User: How can a small helical binder grip a surface where greasy side chains and prolines sit among charged groups? The target is a DUF4174 domain-containing protein from Alphaproteobacteria.

Target: MTRTLALVFSALFPLVAMAADGSAPADEDFVRPAGDSELSEYLWVNRPIVVFADTPADPRFRQQIDMLLEGEAAMRDRDVVVLTDTDPSARSPIRSQLRPRGFQMVFVDKDGVVKLRKPSPWSTREIGRSIDKTPLREREIRERREGG

Starting binder: PSPAERERLERLYEYYLQQYEQLKAQVTALMEEMDGDDGDDEEELQREAEAYWDEMGELARRMQEIEARLAQ

Modelled complex:
Amino acid sequence: MTRTLALVFSALFPLVAMAADGSAPADEDFVRPAGDSELSEYLWVNRPIVVFADTPADPRFRQQIDMLLEGEAAMRDRDVVVLTDTDPSARSPIRSQLRPRGFQMVFVDKDGVVKLRKPSPWSTREIGRSIDKTPLREREIRERREGG
Amino acid sequence: PSPAERERLERLYEYYLQQYEQLKAQVTALMEEMDGDDGDDEEELQREAEAYWDEMGELARRMQEIEARLAQ
């Protein structure tokens, strides 16, 4: 036996190594832990996509995060931030408010209203379509054309 | 665990990891197919993807149990 398992954990650790200090730009961390934050912090600024799972090893969770990262530019254009919560026992404020079961992807619009809740991963194309059908996004697009 | 038991657990872990990675590749391809296709078989593709995620979850649990044994 000449090999060890030391490299086995690489897939589990990349999500932990996010930006570390408080001097970073406001939109540096597209994906960030929900932590102790509250949904009210995002009102009229961002559209939270909250991704819940019972463990960080949940394959649906990993799939959803991978897809969101691949579509980051399109999601950022819609002011999306991705919040993760993979520890039910921490009882984060956002988990207490949204009360998920198992894996869930939850879209909260800029007005703080939950617009959809899915028990399986969705592509960024489907998420974008859902955002674009909201009255608020329709207004944003119209204003962009007229103000342009 | 003994050296022999440790080697057995490491081989079993590698086997589960290989199965997990094969399923991950398959479900990723299914998601890309569903994203670009609105044909009649989308519900079947969704059921297939759900089955793959469930199997991957079981493999992940088994791998975590092996990790716990190896840490003793």

Model: It has to cover nonpolar patches while finding partners for nearby charges. The two-helix binder faces target helices bearing P59, R60, M67 and R125, and loops bearing F9, S120, P121 and S123. Every structure and binding effect here is a model's prediction, presumably reasonable but not measured.

User: What does W to F at position 53 do? That tryptophan lies against the target's P59, R60 and P121.

Model: It is predicted to destabilize the complex greatly, leaving no reliable binding arrangement. The smaller ring probably cannot span both prolines and the arginine.

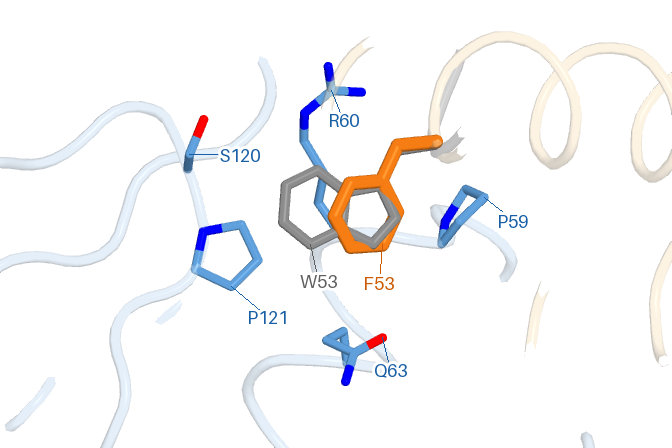
W to F at position 53, overlaid on the parent pose, with the old side chain gray, the new one orange and target P59, R60 and P121 blue. The close-ups each come from a single predicted structure, whose polar contacts are dashed; the discussion ignores those that don't recur across predictions.

User: What about E to D at position 10 with D to H at position 35? E10 touches the target's L5, while D35 hydrogen-bonds to S123 and the R125 backbone and forms a salt bridge with R125.

Model: The pair is expected to hurt badly, and the binder's placement becomes uncertain. Lost charge pairing or shorter reach toward L5 could be responsible.

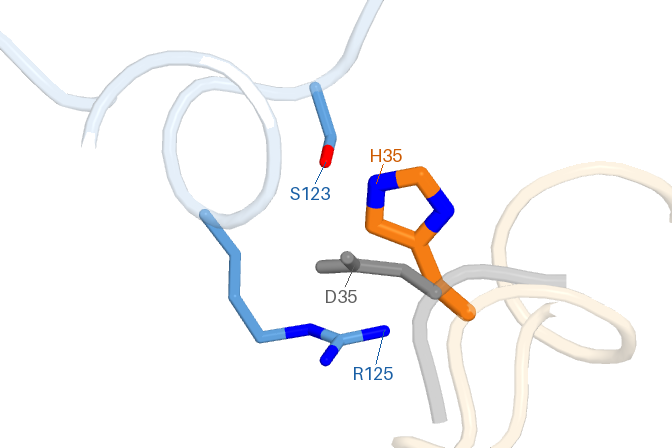
D to H at position 35, overlaid on the parent pose, with target S123 and R125.

User: And E to Q at position 67, where the second helix rests on the target's F9?

Model: That is predicted to destabilize the complex. Q67 keeps no lasting hold on the target, although binder E50 gains a backbone hydrogen bond with R60. Why a similarly sized side chain lets go of F9 is unclear.

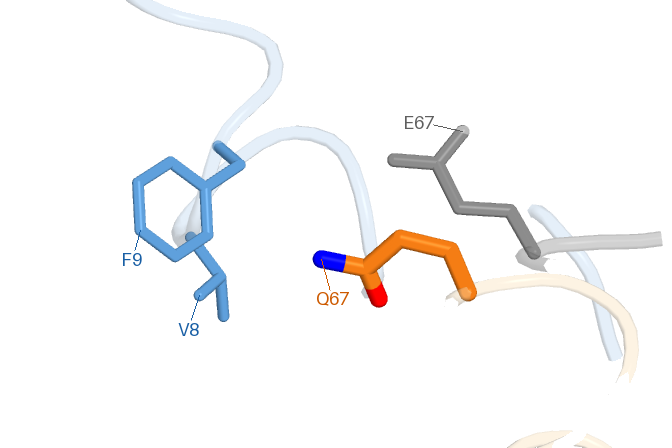
E to Q at position 67, with target V8 and F9.

User: Suppose we make D to N at position 35, the partner of the target's S123 and R125.

Model: A large destabilization is predicted, with no dependable docking. Asparagine keeps the shape and can hydrogen-bond, so the negative charge facing R125 probably matters. The starting design remains the parent sequence.

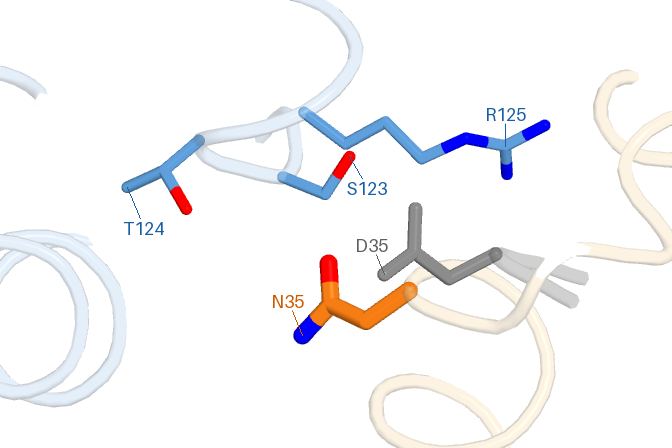
D to N at position 35, with target S123, T124 and R125.

User: How does M to F at position 31 fare? This first-helix methionine meets the target's M67.

Model: It is expected to hurt. F31 still meets M67, and binder E42 picks up S123 and E126, but D35 loses its hydrogen bond to S123. A rigid ring may disturb neighbors that flexible methionine accommodates.

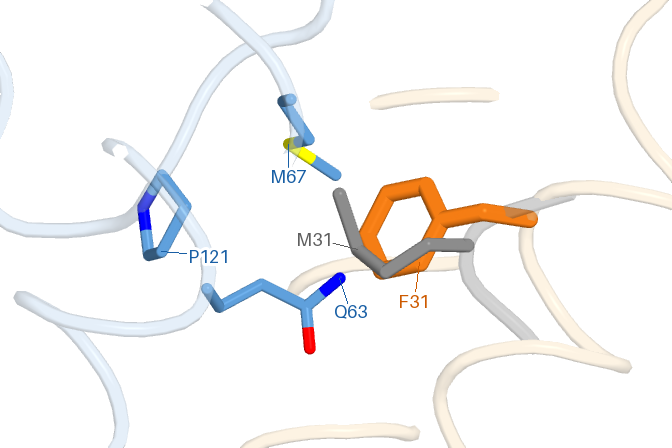
M to F at position 31, with target Q63, M67 and P121.

User: What happens with Y to I at position 13, which covers the target's L5 and V8?

Model: The complex is predicted to be strongly destabilized, and the model cannot settle on a placement. Isoleucine is greasy too, but probably lacks the ring's reach and breadth.

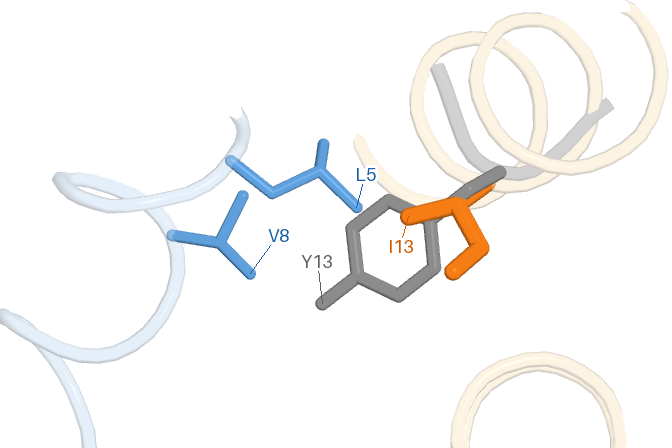
Y to I at position 13, overlaid on the parent pose, with target L5 and V8.

User: And L to A at position 70? That leucine only grazes the target's L5.

Model: It is expected to hurt severely, with no trustworthy complex emerging. So light a contact hardly explains this, though leucine might also brace the binder's own helices.

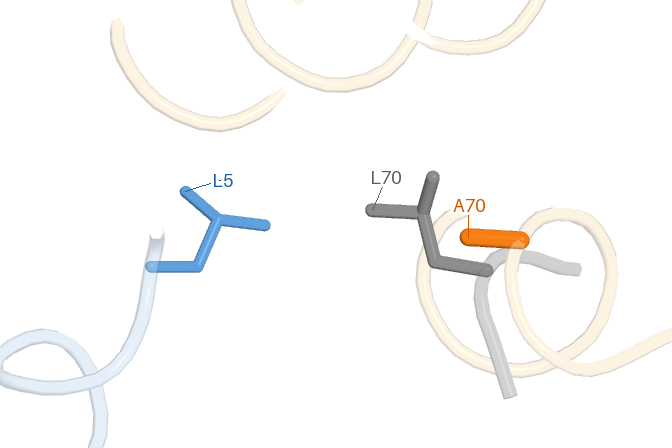
L to A at position 70, overlaid on the parent pose, with target L5.

User: Consider Y to R at position 13 with E to P at position 50. Y13 covers the target's L5 and V8, and E50 pairs with R60 and hydrogen-bonds to S120.

Model: Together they are predicted to destabilize the complex sharply, leaving its geometry unresolved. Arginine brings charge to a greasy patch, while proline removes a salt bridge and tends to break helices, so either could be responsible. The parent sequence is still the starting design.

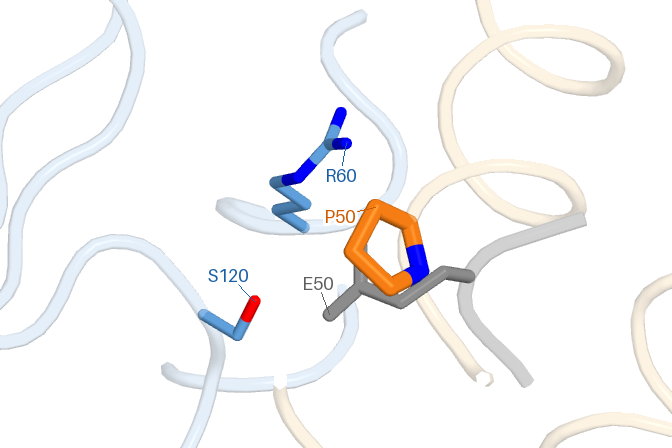
E to P at position 50, with target R60 and S120.

User: What about K to Y at position 24 with E to Q at position 67? K24 brushes the target's D66, and E67 rests on F9.

Model: This design is predicted to stabilize the complex and becomes the parent sequence, with both edits kept. Y24 lies along R62 and Q63 and hydrogen-bonds to D66, binder E21 gains a salt bridge with R62, and Q67 only skims F9. Since the edit at 67 was unfavorable alone, the gain likely comes from tyrosine, which offers both a flat face and a hydroxyl.

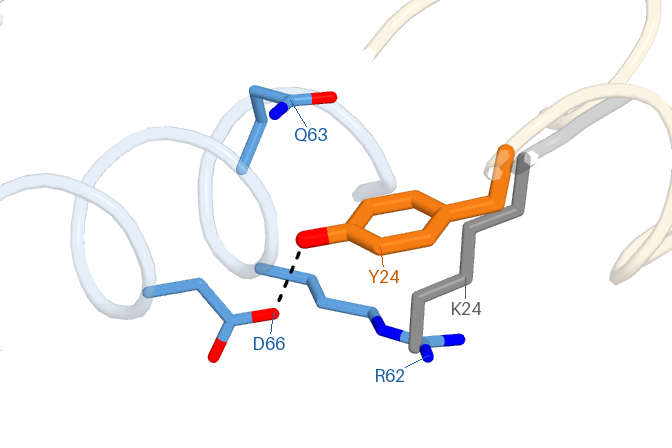
K to Y at position 24, with target R62, Q63 and D66.

User: How about A to V at position 60, in the second helix and just within reach of the target's A57?

Model: It is expected to help, and joins the parent sequence. V60 lightly touches both L12 and A57. It may fill a small nonpolar gap, though such faint contacts are only a partial explanation.

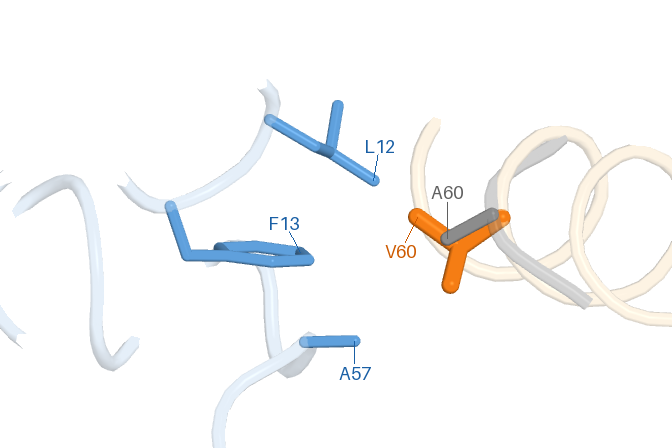
A to V at position 60, with target L12, F13 and A57.

User: Now take M to F at position 31 with W to F at position 53. M31 meets the target's M67. W53 contacts P59, R60 and P121, and in this parent also hydrogen-bonds to Q63.

Model: These are expected to hurt greatly. The binder moves, neither phenylalanine stays on the target, and binder E50 loses its bond to S120. Each edit was unfavorable earlier, and phenylalanine lacks tryptophan's hydrogen-bonding ring NH, so both may contribute.

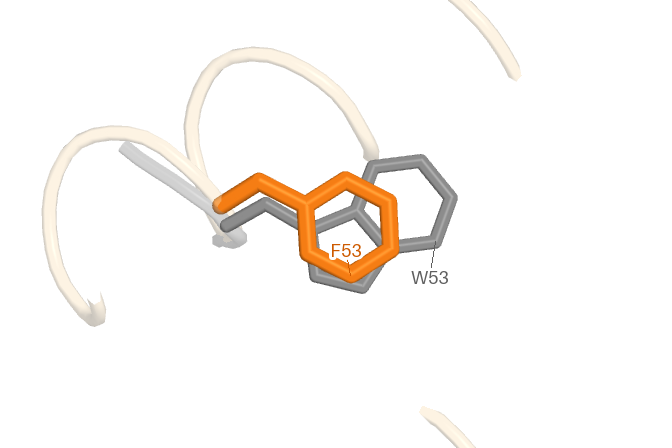
W to F at position 53, with the old binder overlaid on the new pose and no target residue near enough to draw.

User: What does M to F at position 31, opposite the target's M67, do by itself in this parent?

Model: The prediction is that it destabilizes the complex. F31 reaches Q63, M67 and P121, but the binder repositions: its T28 and W53 lose their hydrogen bonds to Q63, and its M63 leaves L12. The ring seems to gain contact at other residues' expense.

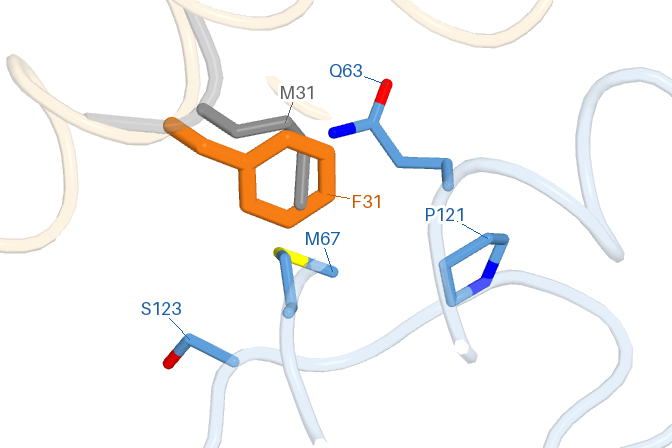
M to F at position 31, with target Q63, M67, P121 and S123.

User: And M to F at position 31 with M to K at position 34? M31 touches the target's M67, while M34 has no consistent partner.

Model: This combination is expected to hurt. F31 keeps M67, K34 finds no partner, and the binder sits differently. Its E42 gains W122 and the S123 backbone, but D35 loses S123, M63 loses L12, and E32 approaches the target's similarly charged E70. Lysine apparently does not offset the ring's disruption.

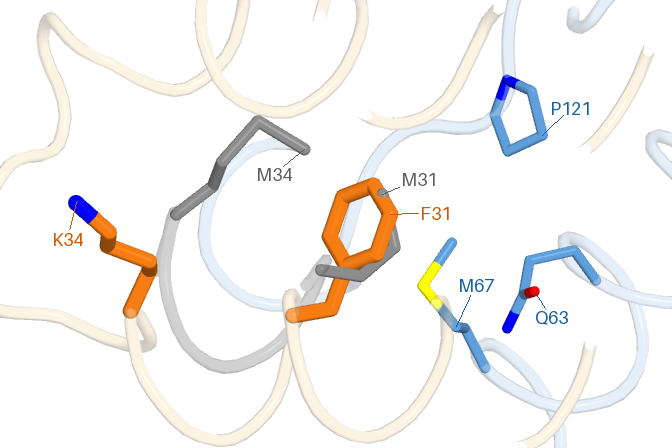
M to F at position 31 and M to K at position 34, with target Q63, M67 and P121.

User: What if M to F at position 31, facing the target's M67, comes with G to E at position 36, which makes no regular target contact?

Model: Destabilization is predicted, so the parent sequence stands. F31 meets M67 and E36 stays unengaged, while the hydrogen bonds from binder T28 to Q63 and D35 to S123 disappear. Again the ring probably unsettles nearby polar contacts.

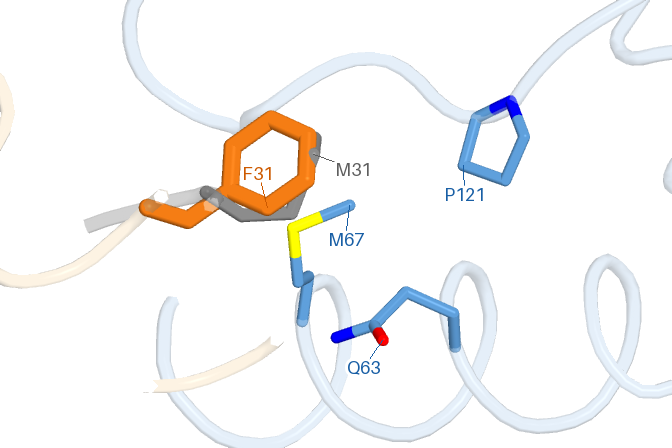
M to F at position 31, with target Q63, M67 and P121.

User: What about Y to E at position 24, which lies along the target's R62 and Q63 and bonds to D66?

Model: It is expected to hurt considerably, and no convincing placement remains. Glutamate could in principle pair with R62, but it gives up the ring and probably repels D66.

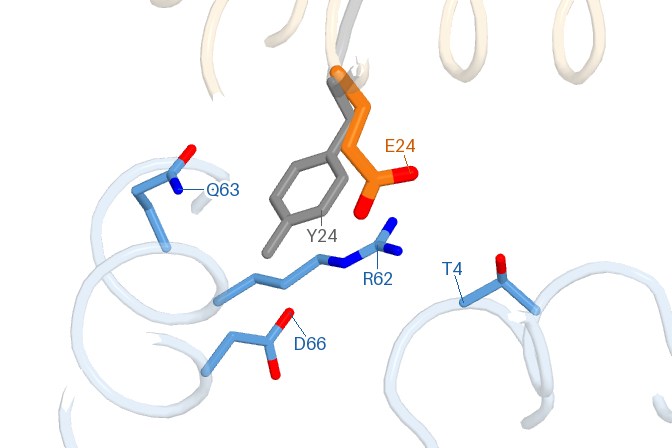
Y to E at position 24, overlaid on the parent pose, with target R62, Q63 and D66.

User: And V to M at position 60, which lightly touches the target's L12 and A57?

Model: That is predicted to destabilize the complex, so valine stays. M60 presses against A57 but misses L12, and binder M63 loses L12 too. The longer side chain may crowd this space.

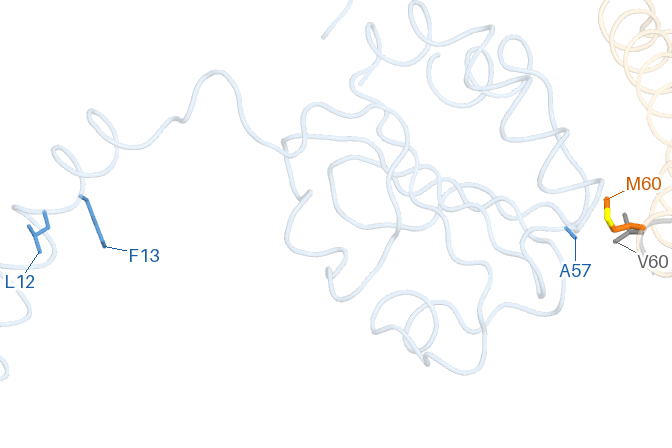
V to M at position 60, with target L12, F13 and A57.

User: Which design is best overall, and what does this target want?

Model: The best carries Y24, V60 and Q67, and its complex is predicted to be far more stable than the starting one, with a confidently modelled interface.

Final binder: PSPAERERLERLYEYYLQQYEQLYAQVTALMEEMDGDDGDDEEELQREAEAYWDEMGELVRRMQEIQARLAQ

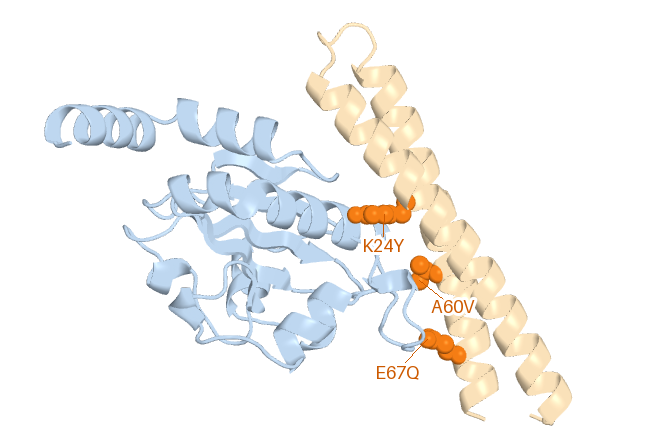
The whole final complex, with the target pale blue, the binder pale orange and side chains that differ from the start as orange spheres.

The predictions favor broad aromatics on the binder at two places: W53 across the target's P59, R60, Q63 and P121, and Y24 along R62 and Q63 with its hydroxyl toward D66. They favor acids facing the target's arginines, with D35 at R125 and, judging mainly from contacts, E21 at R62 and E50 and D54 at R60. Nonpolar spots call for a careful fit: flexible M31 against M67 and compact V60 near L12 and A57. Binder Y20 and M63 also cover L12, M56 covers P59, and T28 bonds to Q63.

The predictions argue against shrinking the ring at 53, neutralizing 35, placing an acid at 24, putting phenylalanine at 31 or lengthening 60. Y13 and L70 also seem worth keeping, although neither is a main contact in the final complex.